The target is an EF-hand domain-containing protein from Thermomonosporaceae, possibly a single domain of it: MANVEDYRATFEMVDVDGDGYISAAELKNLMSALGQEITDSRAVEVIVEGDRSRDGKLSLEEFAQFVASYGI

The starting binder is a nanobody of 120 residues: QVQLQESGGGLVQPGGSLRLSCAASGSTISNMIMGWYRQDPGKGRELVALILSAAVKRYAGSVKGRFTISRDNAKNTVYLEMSSLKPEDTAVYYCNAIKFLRGGGREEFWGQGTQVTVSS

Folding the sequences together gives this model.
């Protein structure tokens, strides 16, 4: 189970705008830095799958669940 | 601008251990992805380990269980603890820093490298 606080530092690093959410563009940039290039459409797909609030972005909790499920 | 300086490389016997350090200056590394890469002559750089936070790390399969990456943001330094070293770990090891930028880009910074040689 992901502990949300374990991912806060990483979330803040990726959330350059500091708006408390991670966009598809920020997610793609993170994956590229990790050596796992994804398409724009795949990044949107991940956001949609993880976006319980349907705002088109990931909150800290949703981000933590994604990163943990990805196996990082 | 951050400047990265590696240290701790050297000659070691197979099965031995080394600790590499990467001291950063000019900027804090607290908001950067830090990493170690290595390179054989005539080849591209290969990922060894990345660290985003204490809970978020990634290792190349060839080093899992033998190498540990860590960071000390108060000392502005990143470490690579290497154990059970093998001749195939022989390479120049480079420290890397990545900072995400507003607007979706990123900056990358590299150290000069430190030689690790594993030989009897």
């Amino acid at each position: 189970m992901a502990n949300v606080e374990d991912y806060r530092a990483t979330f803040e690093m990726v959330d350059v705008d500091g708006d408390g959410y991670i966009s598809a563009a920020e997610l793609k940039n993170l994956m590229s830095a990790l050596g796992q290039e994804i398409t724009d459409s795949r990044a949107v797909e991940v956001i949609v799958e993880g976006d319980r609030s349907r705002d088109g972005k990931l909150s800290l909790e949703e981000f933590a669940q994604f990163v943990a499920s990805y196996g990082i | 601008q951050v400047q990265l300086q590696e240290s701790g490389g050297g000659l070691v016997q197979p099965g031995g251990s080394l600790r590499l350090s990467c001291a950063a200056s000019g900027s804090t590394i607290s908001n950067m992805i830090m990493g170690w890469y290595r390179q054989d002559p005539g080849k591209g750089r290969e990922l060894v380990a990345l660290i985003l936070s204490a809970a978020v790390k990634r290792y190349a399969g060839s080093v899992k269980g033998r190498f540990t990456i860590s960071r000390d943001n108060a000392k502005n330094t990143v470490y690579l603890e290497m154990s059970s070293l093998k001749p195939e770990d022989t390479a120049v090891y480079y420290c890397n820093a990545i900072k995400f930028l507003r607007g979706g880009g990123r900056e990358e910074f590299w150290g000069q490298g430190t030689q690790v040689t594993v030989s009897s």

The site is mostly helical. One stretch of the target offers D6, Y7, T10, M13 and V14, another offers N29, L30, S32, A33 and L34, and loop residues such as V16 and Q36 lie alongside. The starting nanobody meets this surface with CDR2 and CDR3. Residues are numbered sequentially along each chain, not by an antibody scheme.

All structures and effects described here come from calculation, and none was measured in an experiment. Each mutant carries substitutions in the nanobody and is built on and compared with the reference, the best design up to that point.

What does L52K/F100L do to the starting design?

Result: Predicted affinity falls sharply. Binder L52 in CDR2 rests against target T10, while F100 in CDR3 lies among target M13, V14, N29, L30 and A33. The mutant cannot be placed reliably on the target, so its contacts are unknown. Either the new charge or the loss of the aromatic ring from a largely hydrophobic patch could be responsible.

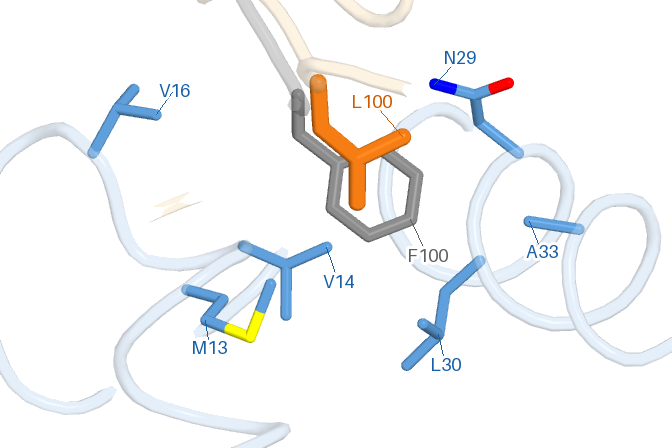
Close-up of F100L near target M13, V14, L30 and A33, with the old side chain gray, the new one orange and target residues blue. In every panel, a dashed line is a polar contact in that particular model; the text follows the consensus of the predictions, so the two can differ.

How does G104A, in CDR3, fare?

Result: It is predicted to bind better and becomes the reference. The glycine's backbone hydrogen-bonds to target N29. Alanine preserves that bond and adds a contact with target A25, so its methyl group probably fills unused space, and it may also steady the loop. The gain comes even though binder S53 loses its hydrogen bond to target T10 and binder R102 its contact with target V16.

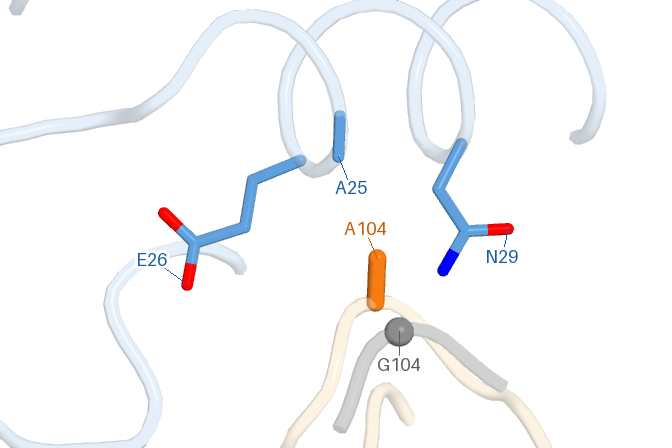
G104A with target A25, E26 and N29.

What is the effect of S30N, in CDR1?

Result: The ranking is essentially unchanged, and the reference stays. Serine and asparagine alike only graze target M13. Exchanging small polar side chains at the rim of the interface seems to matter little.

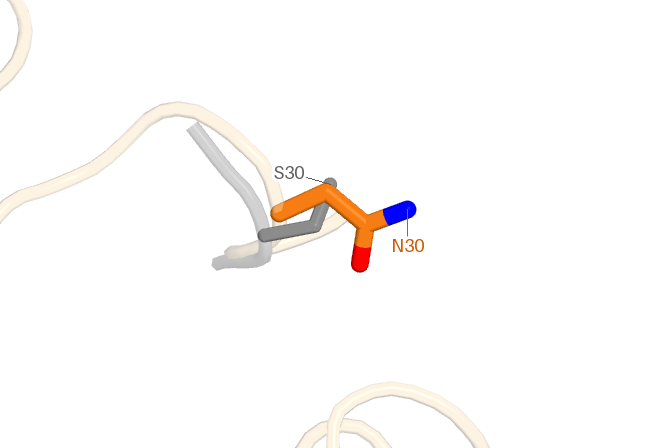
S30N, with no target residue close enough to be drawn.

What happens with R58V/R106H?

Result: The calculation strongly disfavors the pair. In the reference, binder R58 in CDR2 hydrogen-bonds to the backbone of target L34 and leans on Q36, whereas valine touches target I72 instead. Binder R106 in CDR3 hydrogen-bonds to target N29 and S32 and contacts A33, but histidine keeps only a bond to N29. Both replacements probably lack arginine's reach, though their shares of the loss cannot be separated.

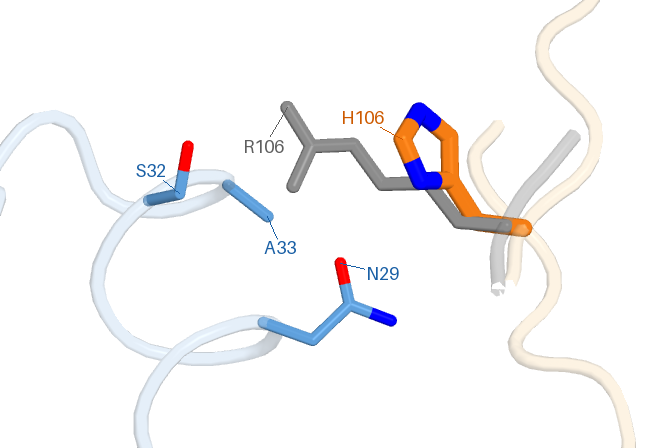
R106H with target N29, S32 and A33.

How does L50F/I98L compare with the reference?

Result: It ranks lower. Binder position 50 in CDR2 still meets target L34, and position 98 in CDR3 still meets target A33. Elsewhere, binder R58 loses its contact with target Q36, and R106 loses a hydrogen bond to target N29. The new side chains are still hydrophobic, but their different shapes may disturb their neighbours.

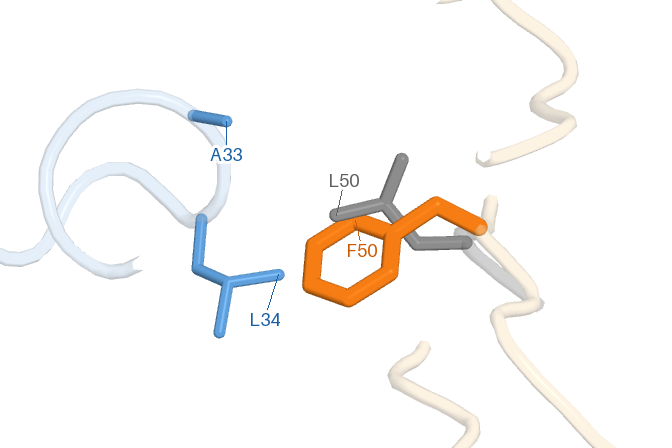
L50F with target A33 and L34.

What does F100W change?

Result: This mutant is predicted to bind worse. Tryptophan touches the same target residues as phenylalanine: M13, V14, N29, L30 and A33. However, binder G105 loses its backbone hydrogen bond to target N29, and R106 loses its bond to target S32. The larger ring probably fits only by shifting the rest of CDR3.

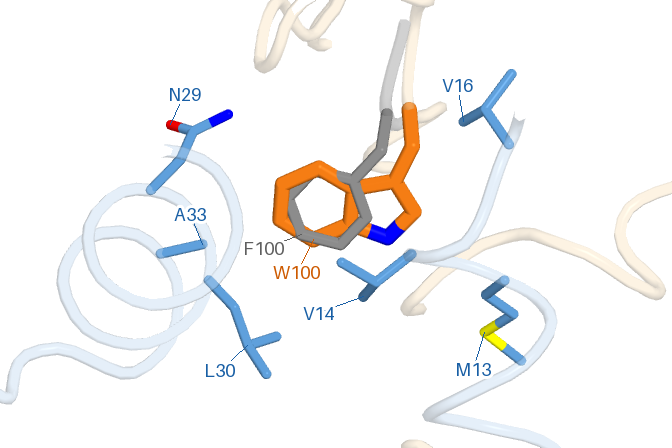
F100W with target M13, V14, N29, L30 and A33.

How does the target respond to L50I/R58E?

Result: Predicted affinity falls. Isoleucine at binder position 50 maintains the contact with target L34. Glutamate at 58 hydrogen-bonds to target Q36 but gives up arginine's bond to the L34 backbone. A carboxylate cannot donate to a backbone carbonyl, and its charge may suit this acidic target poorly, although the isoleucine could also contribute.

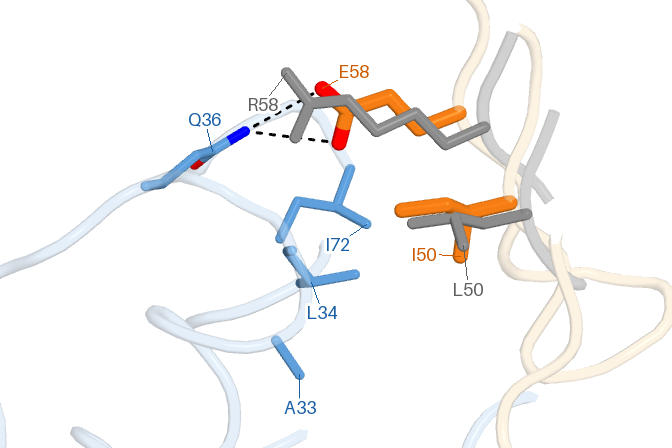
R58E and L50I with target A33, L34, Q36 and I72.

What comes of V56L/G105H?

Result: The mutant outperforms the reference in silico and replaces it. In CDR2, binder V56 touches target Y7 and I72, while leucine here touches only Y7. Histidine at 105 retains the backbone hydrogen bond to target N29, and binder I33 in CDR1 gains a contact with target M13. That added hydrophobic contact may help, but the contacts at the substituted positions do not explain the improvement, and neither substitution can be credited alone.

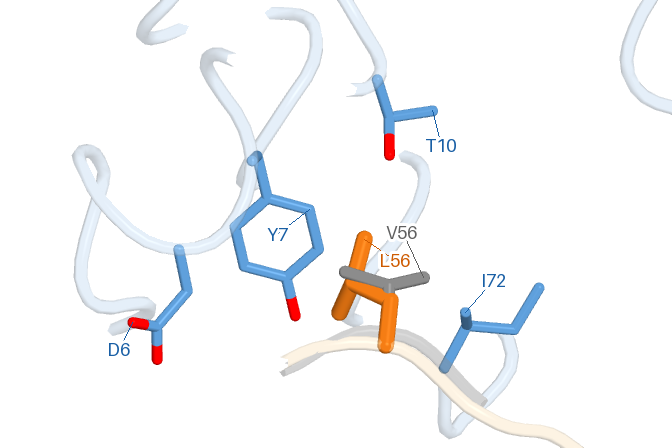
V56L with target D6, Y7, T10 and I72.

What does S53Q/F100V do?

Result: It ranks far lower, and no dependable model of the complex emerges. Binder S53 in CDR2 only brushes target D6, A9 and T10, whereas F100 covers the patch around target M13, V14 and L30. Valine is probably too short to fill that space, though a clash from the longer glutamine cannot be excluded.

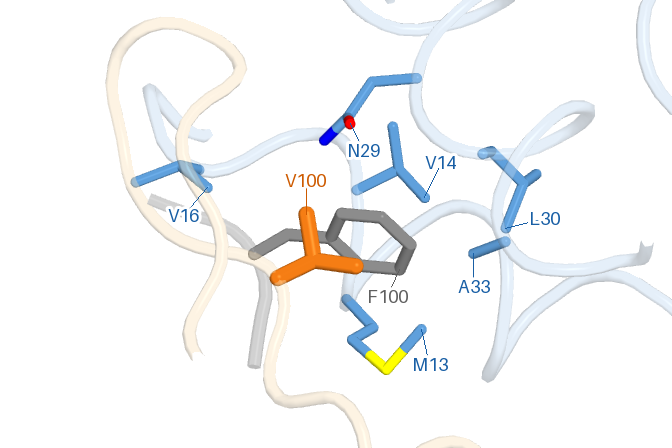
F100V with target M13, V14, L30 and A33.

How does L50F/A55L perform?

Result: It underperforms in silico. Phenylalanine at binder position 50 stays against target L34, and leucine at 55, also in CDR2, stays against target D6. Binder I33, however, loses its contact with target M13. The extra bulk finds no new partners and may nudge the nanobody out of position. Both mutants containing L50F rank lower, but each has a second substitution.

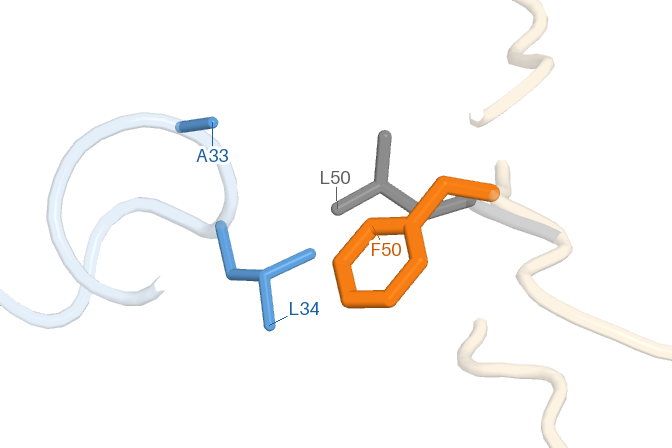
L50F with target A33 and L34.

What is the outcome of L50Y/F100T?

Result: The design is predicted to bind much worse, and its position on the target is too uncertain to read contacts from. Tyrosine brings a large ring and a hydroxyl to where binder L50 meets target L34. Threonine puts a small polar group where F100 meets the target's hydrophobic patch. Every mutant without an aromatic ring at 100 has fared this way, which suggests the ring anchors the complex, although each carries another change.

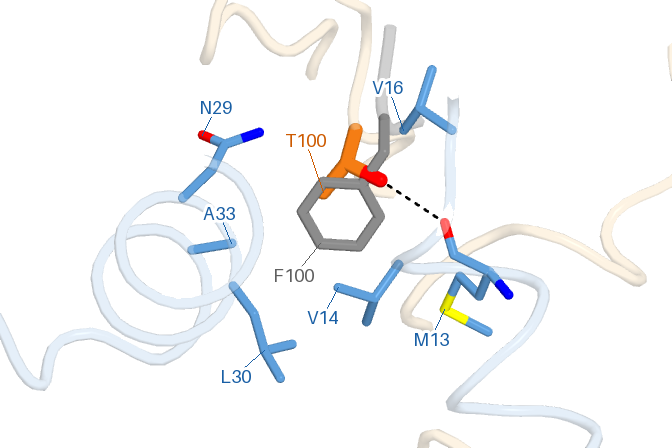
F100T with target M13, V14, L30 and A33.

What happens when CDR3 carries R102Y/R106L?

Result: Predicted affinity drops steeply. In the current reference, binder R102 forms a salt bridge with target D17. Tyrosine lies against V16 and D17 but has no charge to offer. Leucine at 106 merely touches target N29, giving up arginine's hydrogen bonds to N29 and S32 and its contact with A33. The rest of the loop appears to loosen too: binder F100 loses target A33, A104 loses target E26, and H105 loses its backbone bond to target N29.

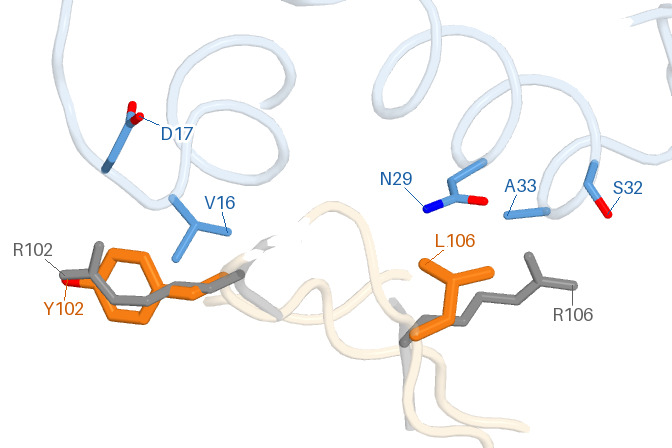
R106L and R102Y with target V16, D17, N29, S32 and A33.

What does R106L do by itself?

Result: The calculation disfavors it. Leucine again touches only target N29, and its side chain cannot hydrogen-bond. Binder F100 again loses target A33, and H105 its bond to target N29, so arginine seems to hold its neighbours in place as well. The penalty is smaller than for R102Y/R106L, which implies that R102Y adds a cost in that pair.

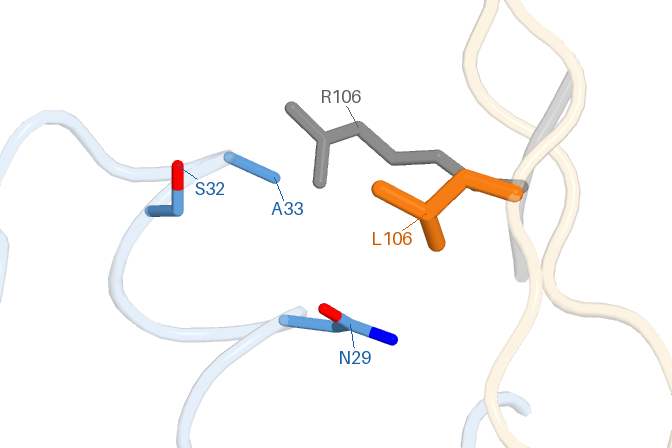
R106L with target N29, S32 and A33.

How does R102H/R106L fare?

Result: It ranks far below the reference. Histidine at binder position 102 contacts target V16 and hydrogen-bonds to D17, but the salt bridge is gone. The losses seen with R106L recur, and binder I33 also parts from target M13. Since the pair does worse than R106L alone, a mostly neutral histidine appears to be a poor stand-in for arginine beside the target's aspartate.

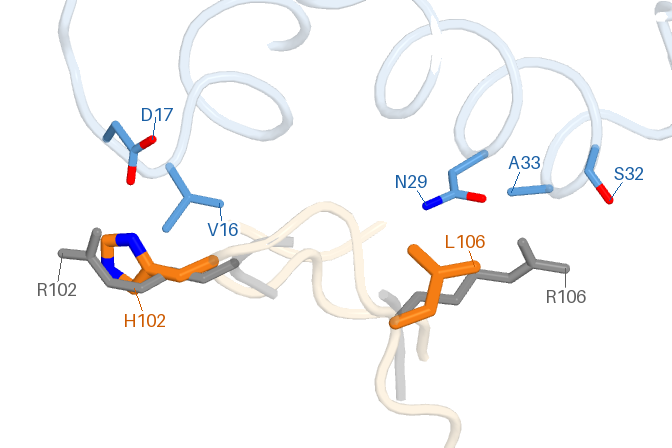
R106L and R102H with target V16, D17, N29, S32 and A33.

What is the effect of R58M/E107D?

Result: Predicted affinity rises, and this mutant becomes the reference. Binder position 58 trades its hydrogen bond to the target L34 backbone and its contact with Q36 for hydrophobic contacts with target L34 and I72. Methionine's long, flexible side chain plausibly suits this nonpolar corner. Position 107 in CDR3 makes no lasting contact with the target as either glutamate or aspartate. R58M is therefore the likelier cause, though it is not tested alone.

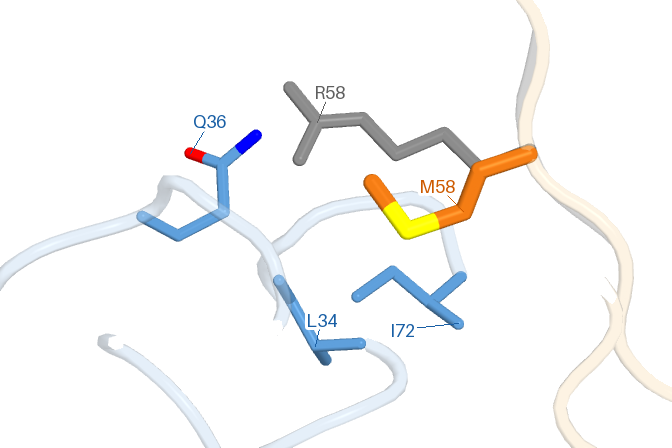
R58M with target L34, Q36 and I72.

What does L101Y/R106L do to this reference?

Result: The mutant is predicted to bind far worse. Binder position 101 in CDR3 only skims target V16, whether leucine or tyrosine. R106L once more removes the hydrogen bonds to target N29 and S32, along with the contact of binder F100 with target A33 and the bond from H105 to target N29. The contacts do not explain why the drop exceeds that of R106L alone on the previous reference.

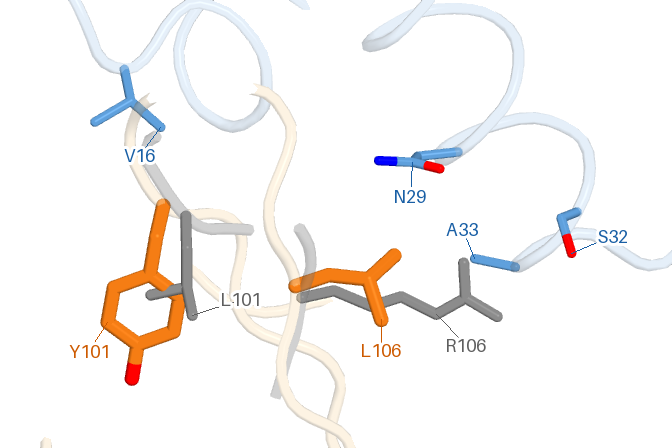
R106L and L101Y with target V16, N29, S32 and A33.

How does A104G/H105D compare?

Result: It underperforms in silico. Both binder positions keep their backbone hydrogen bonds to target N29, but glycine gives up alanine's contacts with target A25 and E26. Binder R106 also shifts some of its packing from target S32 to N29. The outcome agrees with the earlier gain from G104A, though the aspartate's negative charge may contribute as well.

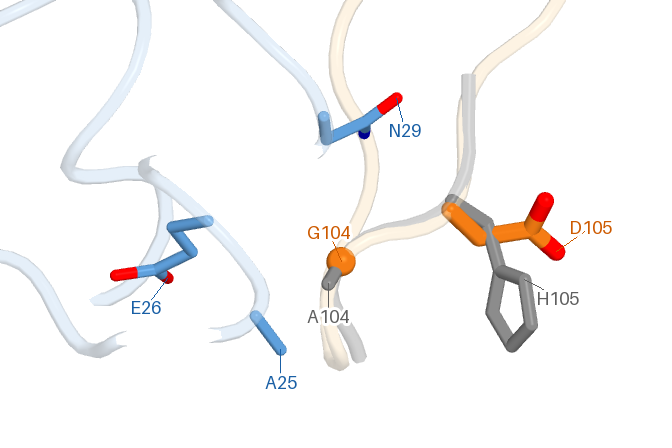
A104G and H105D with target A25, E26 and N29.

What happens with S53D/M58L?

Result: The pair is disfavored by the calculation. Where binder S53 only brushes the target, aspartate contacts A9 and hydrogen-bonds to both the side chain and backbone of T10. Leucine at 58 keeps target I72 but loses L34. The new bonds may not repay the cost of partly burying a charge near target D6, or the shorter leucine may fill its space less well than methionine.

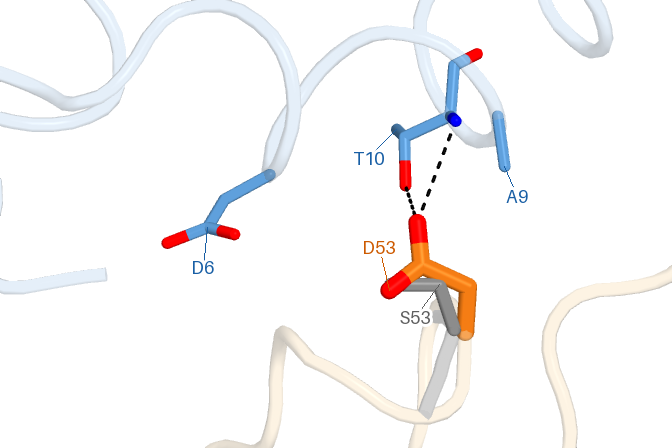
S53D with target D6, A9 and T10.

The best design overall carries V56L/R58M/G104A/G105H/E107D. It ranks far above the starting nanobody, and its interface is predicted with confidence. Its sequence is: QVQLQESGGGLVQPGGSLRLSCAASGSTISNMIMGWYRQDPGKGRELVALILSAALKMYAGSVKGRFTISRDNAKNTVYLEMSSLKPEDTAVYYCNAIKFLRGAHRDEFWGQGTQVTVSS

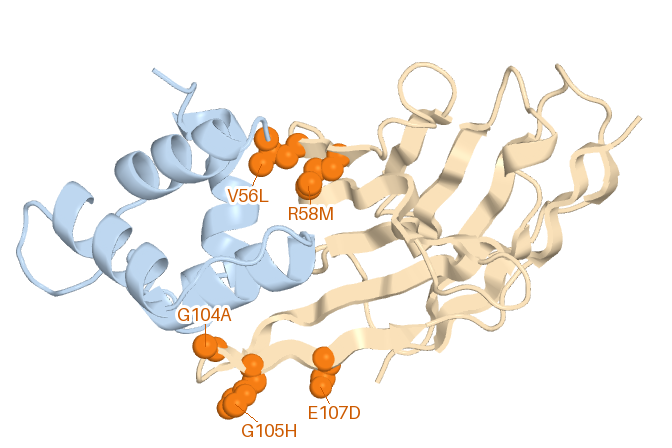
The whole final complex, with the target pale blue, the binder pale orange and the side chains that differ from the start as orange spheres.

What does this target want from a binder?

The predictions favor a hydrophobic centre with polar contacts around it. In CDR3, phenylalanine at 100 best suits the patch formed by target M13, V14, L30 and A33, and arginine at 106 supplies hydrogen bonds to target N29 and S32. The backbone at binder positions 104 and 105 also bonds to N29, with alanine at 104 nestling against target A25 and E26. Arginine is preferred at 102, near target V16 and D17, although its salt bridge is absent from the final model and its replacements are tested only alongside R106L.

The favored CDR2 is nonpolar and moderate in size: L50 and L52 against target L34, L56 against target Y7 and I72, and M58 spanning target L34 and I72. Binder I33 and I98 add contacts with target M13 and A33, respectively.

The calculations argue against tryptophan at 100 and against shortening R106 to a side chain that loses its hydrogen bonds. With less certainty, because the substitutions come in pairs, they also disfavor small residues at 100, aromatic rings at 50, and acidic residues at 53, 58 and 105.